User: What is the target, and where does the binder sit on it?

Advisor: It is an iron-containing redox enzyme family protein from Sessilibacter corallicola, possibly just one domain. The site is a mostly helical surface with adjoining loops, mixing nonpolar and charged side chains.

User: Here is the target sequence: MAETAFIDELNVLVKNRWESIYKGAFFTYIGENQMDKDLYASFMYELYHYTRHNSINQAVAANATSPEDRGLLKFAYKHALEELGHENMVLADLKRVGVDPDVVVESLPLPPTNALTAFIYQTALNQGAKARLGYSFWAEDCYGYIDGLLTKIRTDLQLVDKDMSFFVAHSTIDEKHSEEVEEAIAGFVHTKEEMQAVAQVADTTLYLTGKLLDESLSRYLSGWSPKYLSSVDKAA

And here is the starting minibinder, 69 residues long: SSSDDDKEILEMILSRMLSRYDLRDPDNLELVEQVIEVFEAAVDANPSYSDDLKEVIERFKEEVRERSR

Predicted complex (target, then binder):
Amino acid sequence: MAETAFIDELNVLVKNRWESIYKGAFFTYIGENQMDKDLYASFMYELYHYTRHNSINQAVAANATSPEDRGLLKFAYKHALEELGHENMVLADLKRVGVDPDVVVESLPLPPTNALTAFIYQTALNQGAKARLGYSFWAEDCYGYIDGLLTKIRTDLQLVDKDMSFFVAHSTIDEKHSEEVEEAIAGFVHTKEEMQAVAQVADTTLYLTGKLLDESLSRYLSGWSPKYLSSVDKAA
Amino acid sequence: SSSDDDKEILEMILSRMLSRYDLRDPDNLELVEQVIEVFEAAVDANPSYSDDLKEVIERFKEEVRERSR
């Protein structure tokens, strides 16, 4: 009853935040314009930069969690492993459109991407795995919210599933993980303070994800392009 | 490079877990062993993971046995 009511509250909060994100610069632009490879690369750089932390920050959260919460600890370590290397799919997808993945690895994240990463690490360090469930709640269940973006990527860049391995893998894995996140919330998030922390983390991390998309558009519109592989580099 | 990064991250995760728990406590040992079994199954089932990750897990299983004495 109370757990079902809180999950419903989180669903409304996430839906409302996505509605705000859709009205932002990034989604407005792609609704009115074709996406080219440079814009795709701009936001995919940032996707790499925040997802490369997900295994580590989940393990940090587990390490900061009370040893009495054994089921939550098992959840957190399991998810840390299952996120391992997912950022490599982002690099592979960028290489598929001709972007040099070494330059992506060496690049610096945009300010909202840095803020998102910093917020998730301080959440992990100071509040542990319970509060971090707020990040996992929307991140493991975002497929329905980004379906329009994926359609634009497929149609505007003429990409197929093998070119979009990050998103395809996540559409399959995220259903199972989303169920496990909801079970963990129901099983381990009980007090008003814990619920408020989870909700605040969900809202803040999703807000910052919207801001990094908007900033990636601003970078693109200022004339930015990624470094593309030469013909010699691609053959190698 | 990315395979080396995955190995380093897994080593860090396992090391942090092992340093957190007193493995002479049977409840902690059970928890840690169950987590390592989940890691082992996930690596075995996923062809994108390297044999280096399997070696890391085997090394950490031996470390668990040593610390539980």

Advisor: Nothing here has been made or measured; all structures and binding effects are computed. Each candidate is compared with the parent sequence, meaning the best design up to that point.

User: What is the expected effect of Gln34Glu on binding?

Advisor: It is expected to enhance binding. Gln34, in the binder's second helix, hydrogen-bonds to target Lys74. Glutamate keeps the shape but adds a negative charge, forming salt bridges with target Arg70 and Lys74, which probably explains the gain. Elsewhere, binder Ile13 meets target Tyr77 and binder Glu30 meets Arg70, while binder Asp6 loses its hydrogen bond to target Asn88. This candidate becomes the parent sequence.

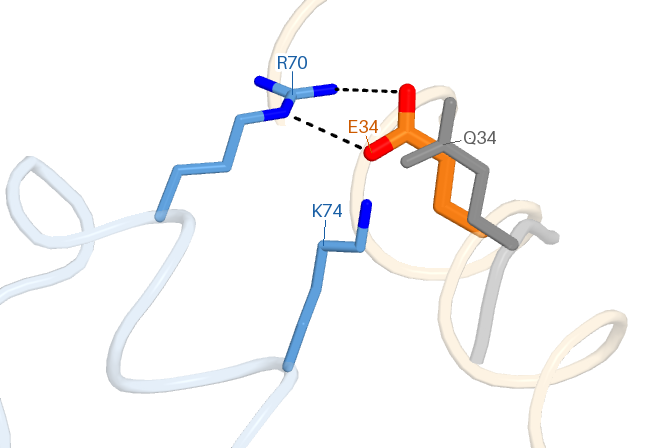
Gln34Glu beside target Arg70 and Lys74, with the old side chain in gray, the new one in orange and target residues in blue. Dashes in these pictures mark polar contacts in a single prediction; a bond that most other predictions lack is treated as absent in the text.

User: Does predicted binding get worse or better with Leu31Glu?

Advisor: Much worse, most likely. Leu31, also in the second helix, rests against target Arg70 and Leu73. With glutamate, no reliable bound arrangement emerges. Despite the nearby arginine, this spot seems to need a nonpolar side chain, perhaps because covering a charge next to Leu73 is costly. Leucine stays.

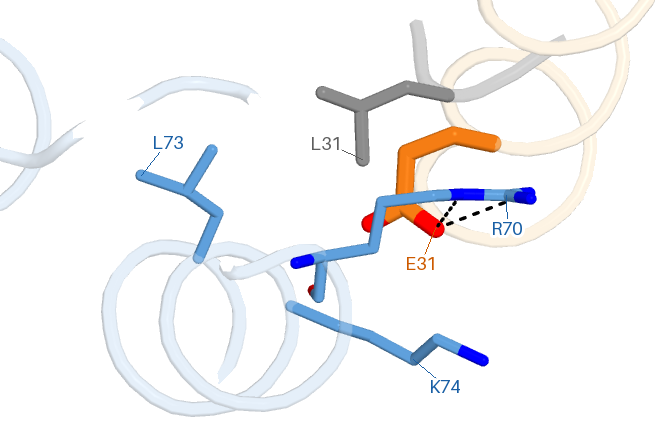
Leu31Glu with target Arg70, Leu73 and Lys74.

User: Is the Ser2Ala candidate predicted to be a poorer binder than the parent sequence?

Advisor: No, it is predicted to be about equivalent. Ser2, in the binder's N-terminal loop, only grazes target Asn88. Alanine sits more closely against that residue, but the contact apparently adds little, and the parent sequence is unchanged.

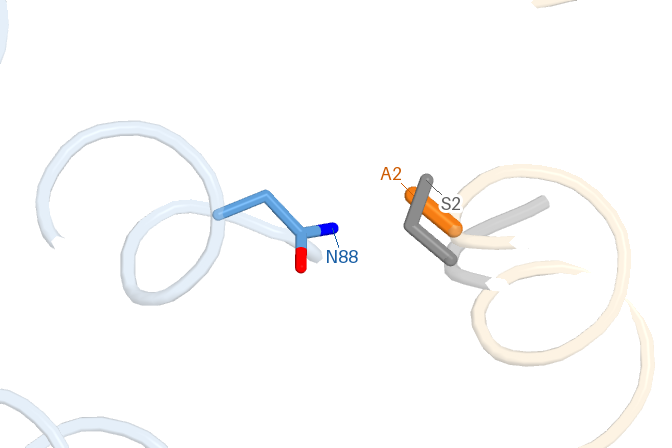
Ser2Ala next to target Asn88.

User: So if I introduce Glu34Ile, does computed binding go down?

Advisor: Yes, it is predicted to drop sharply. Glu34 pairs with target Arg70 and Lys74, whereas the isoleucine candidate has no dependable placement on the target. Isoleucine can offer neither a salt bridge nor the hydrogen bond that glutamine makes, so it probably leaves those charges without a partner. Glutamate is retained.

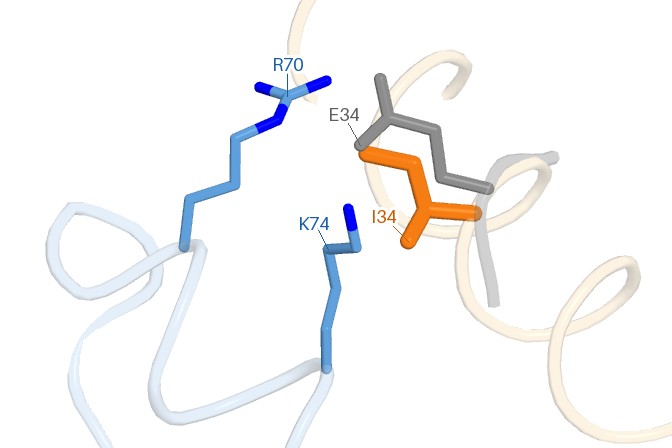
Glu34Ile overlaid on the parent sequence's pose, with target Arg70 and Lys74.

User: Relative to the parent sequence, would Leu53Ala be expected to raise or lower binding?

Advisor: Lower it, most likely. Leu53, in the binder's third helix, makes only glancing contact with target Leu84, and alanine has no consistent contact at all. So small a change at the interface hardly explains the loss; leucine may also support the binder's own fold. It stays.

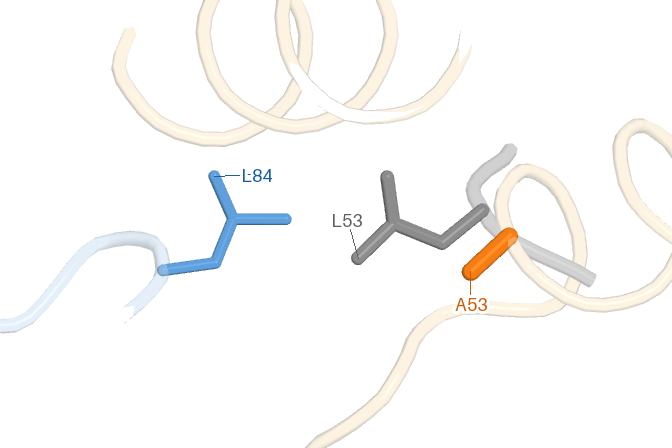
Leu53Ala near target Leu84.

User: What is the net effect of Glu34Lys?

Advisor: A large net loss in predicted binding. The salt bridges to target Arg70 and Lys74 depend on the negative charge of Glu34, and with lysine the binding mode becomes uncertain. Repulsion between positive charges is the likely cause, so the substitution is discarded.

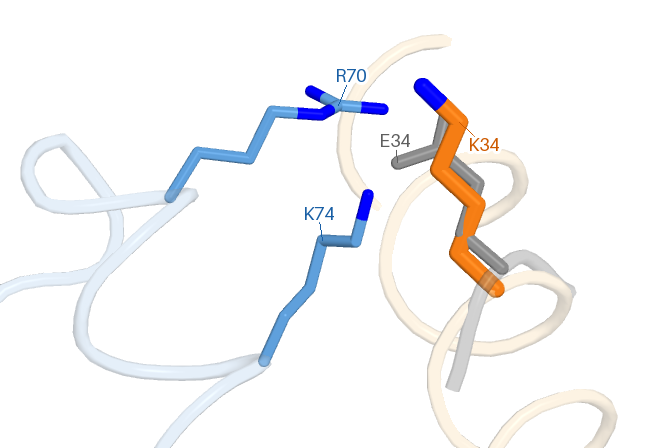
Glu34Lys superimposed on the parent sequence's pose, with target Arg70 and Lys74.

User: What should I expect from Tyr21Leu?

Advisor: It is expected to diminish binding. Tyr21, in the loop after the binder's first helix, brushes target Pro67, Leu73 and Tyr77; leucine brushes only Pro67. Binder Arg16 gains contact with target Asn63, but binder Asp6 leaves target Leu84, and binder Glu30 and Glu34 lose their contact and salt bridge, respectively, with Arg70. The ring may help seat the whole binder, and it is kept.

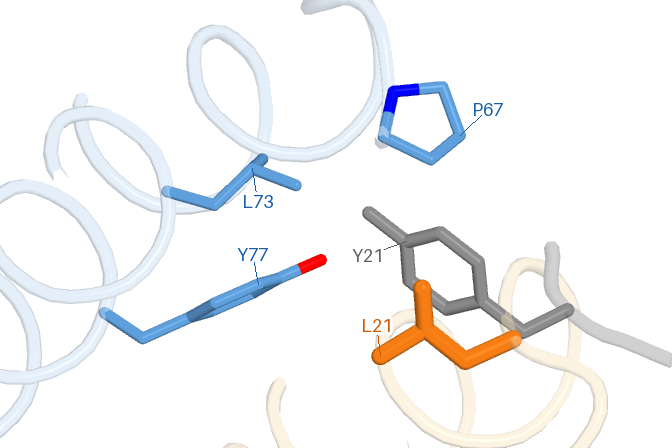
Tyr21Leu with target Pro67, Leu73 and Tyr77.

User: Is modelled binding better or worse with Leu10Ile?

Advisor: Worse, most likely. In the binder's first helix, Leu10 lightly touches target Leu81 and Leu84. Isoleucine presses more firmly against both, while binder Glu30 loses contact with target Arg70. These contacts do not clearly account for the result, though branching near the backbone may suit this helix less well. Leucine remains.

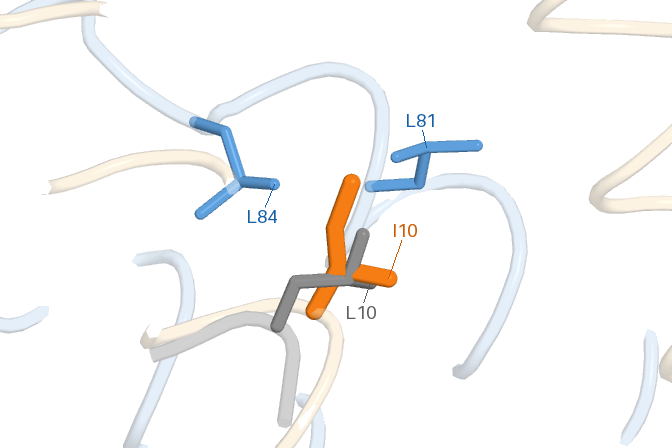
Leu10Ile facing target Leu81 and Leu84.

User: Is Ser2Asp expected to make a poorer binder than the parent sequence?

Advisor: No, a roughly equivalent one in the predictions. Aspartate lies against target Asn88, which serine just skims, and binder Glu30 moves off target Arg70. With alanine also neutral, this terminal position seems to matter little. Serine stays.

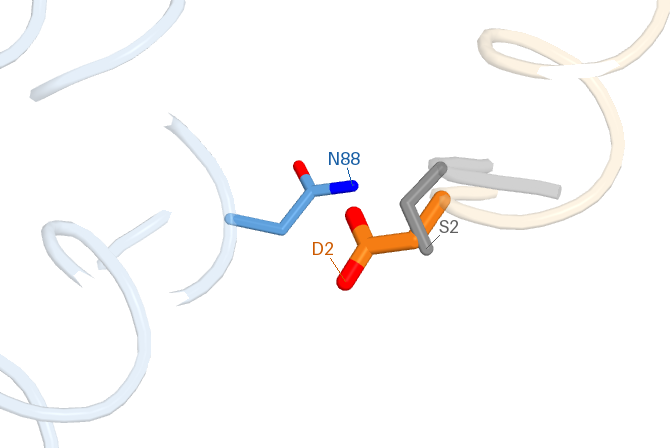
Ser2Asp beside target Asn88.

User: If I put in Val35Leu, does predicted binding fall?

Advisor: No, it is expected to go up. Val35, in the binder's second helix, contacts target Tyr77. The longer leucine reaches Leu73 and Lys74 as well, plausibly filling the nonpolar space better. Binder Val38 also gains target Lys74 and binder Tyr49 gains target Leu81, although the Glu30 contact with Arg70 goes. This is the new parent sequence.

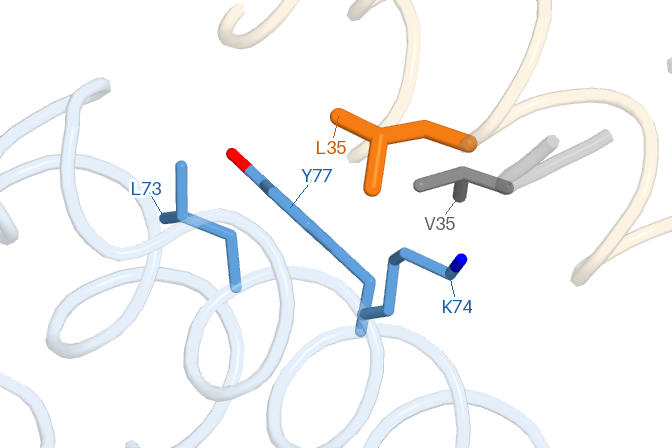
Val35Leu among target Leu73, Lys74 and Tyr77.

User: Would Asp6Met be expected to raise or lower binding?

Advisor: Lower it greatly, most likely. Asp6, early in the binder's first helix, leans on target Leu84, close to the like charge of target Glu87. Methionine removes that charge and touches Leu84 and Gly85, and binder Arg20 gains a hydrogen bond to the backbone of target Ala62. All that looks favorable, so the contacts leave the loss unexplained. Aspartate, which often stabilizes the start of a helix, is kept.

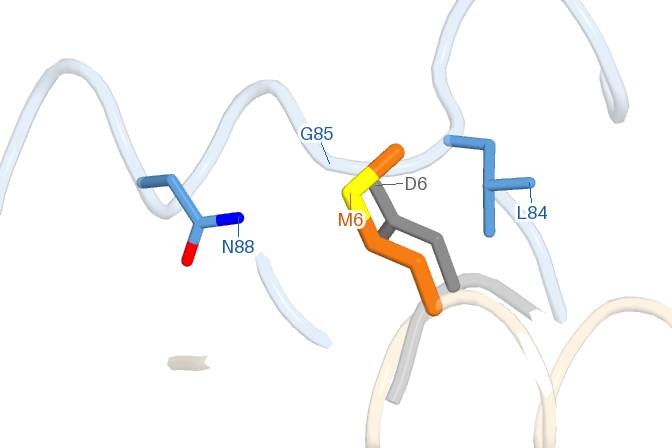
Asp6Met with target Leu84, Gly85 and Asn88.

User: What is the net effect when the parent sequence takes Ala42Val?

Advisor: A net gain in modelled binding. Ala42, in the binder's second helix, touches only target Leu81. Valine keeps that contact and extends to Lys78 and Glu82, suggesting there is spare room for a somewhat larger nonpolar group. The substitution is carried forward.

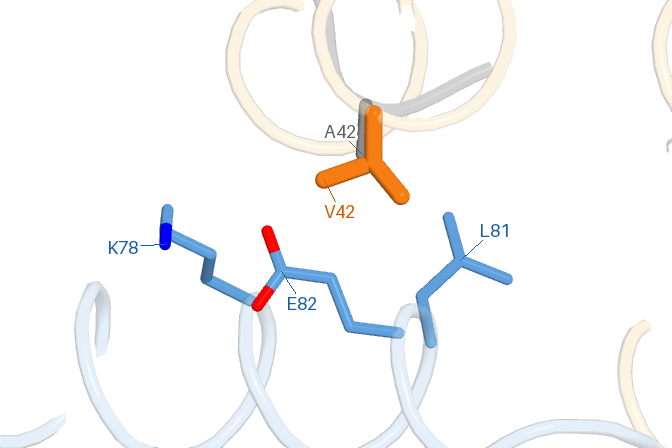
Ala42Val against target Lys78, Leu81 and Glu82.

User: How is Leu35Gln expected to affect binding?

Advisor: It is expected to diminish binding greatly. In the current parent sequence, Leu35 lies against target Lys74 and Tyr77; glutamine keeps only Tyr77. Binder Leu31 also loses target Leu73 and binder Val38 loses Lys74, though binder Tyr49 gains a hydrogen bond to the backbone of target Leu84. A polar amide probably disrupts a patch that suits valine and, better still, leucine. Leu35 stays.

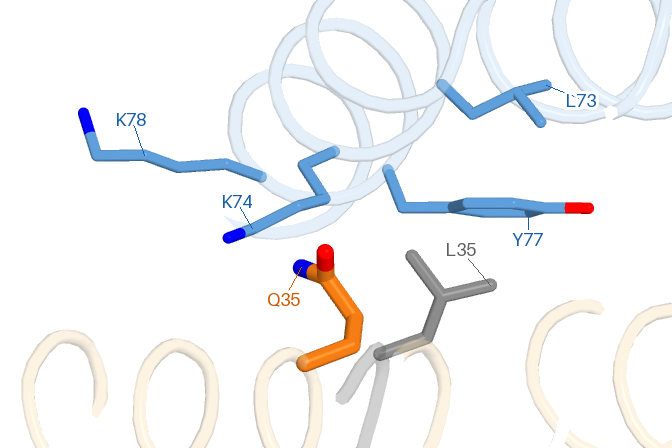
Leu35Gln with target Leu73, Lys74, Tyr77 and Lys78.

User: And with Arg20Tyr, does computed binding get worse or better?

Advisor: Far worse, most likely. Arg20, in the binder's first helix, rests on target Asn63 and hydrogen-bonds to the backbone of Asn63 and Thr65. Tyrosine still touches Asn63 but makes neither bond. Arginine's reach and hydrogen-bond donors seem well matched to this stretch of backbone, and it is retained.

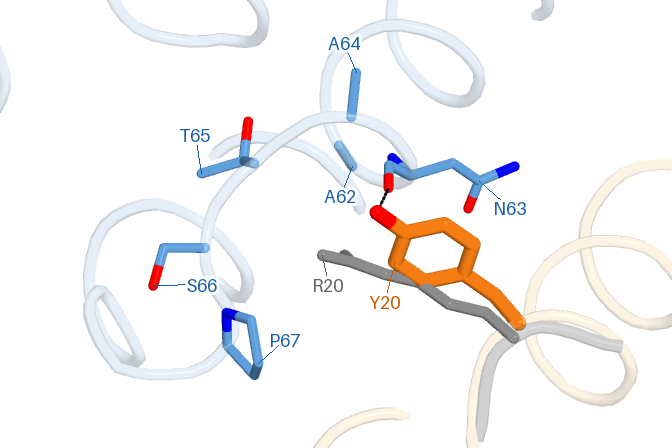
Arg20Tyr beside the target segment from Ala62 to Pro67.

User: Is the Leu31Phe candidate expected to be a poorer binder than the parent sequence?

Advisor: No, it is predicted to be better. Leu31 here contacts target Pro67, Arg70 and Leu73, while phenylalanine contacts just Arg70. Binder Leu10 gains target Leu81, and binder Met12 gains target Ala59. Binder Arg16 takes over the backbone hydrogen bond to target Asn63 as Arg20 leaves that residue, and Glu34 loses its salt bridge to Arg70. These mixed changes give no clear explanation, though an aromatic ring can interact favorably with arginine. The substitution is kept.

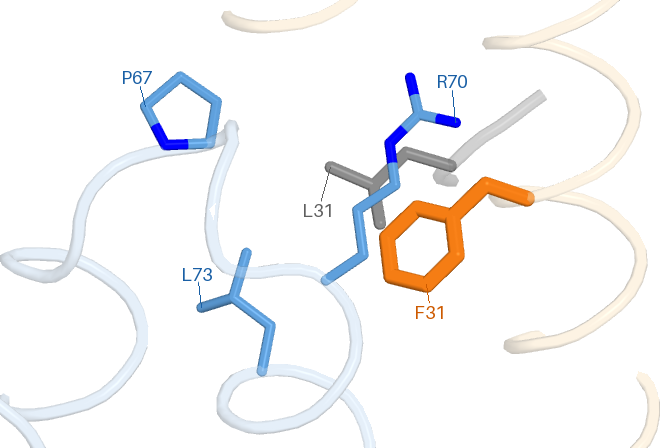
Leu31Phe with target Pro67, Arg70 and Leu73.

User: Which design comes out best overall?

Advisor: The one carrying Leu31Phe/Gln34Glu/Val35Leu/Ala42Val. Its predicted binding is far better than that of the starting design, and its interface is modelled with confidence.

Its sequence is: SSSDDDKEILEMILSRMLSRYDLRDPDNLEFVEELIEVFEAVVDANPSYSDDLKEVIERFKEEVRERSR

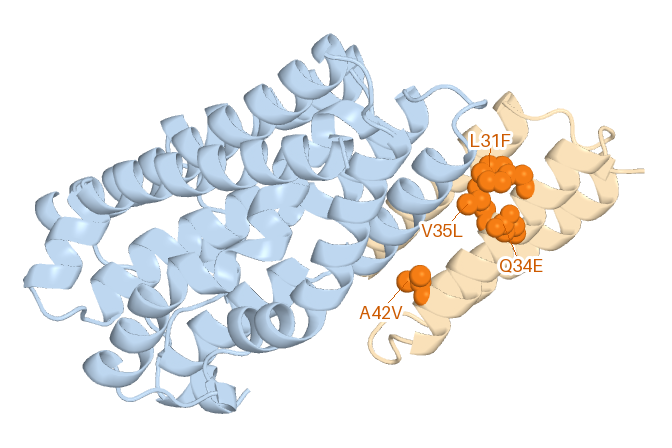
The whole final complex, with the target in pale blue, the binder in pale orange and the side chains that differ from the start as orange spheres.

User: What does this target want from a binder?

Advisor: The predictions favor a largely nonpolar second helix lying along the target from Arg70 to Glu82: phenylalanine at binder position 31, leucine at 35 and valine at 42. They favor glutamate at 34, facing target Lys74, and arginine at 20, bonding to the backbone around target Thr65. Binder Ile9, Met12, Ile13, Val38, Phe39 and Tyr49 also carry the modelled interface, though their alternatives are unexplored.

Binder Asp6, Leu10, Tyr21 and Leu53 are best left alone, even where their contacts look modest, while position 2 tolerates alanine or aspartate. The predictions weigh most heavily against glutamate at 31, isoleucine or lysine at 34, glutamine at 35, tyrosine at 20 and methionine at 6.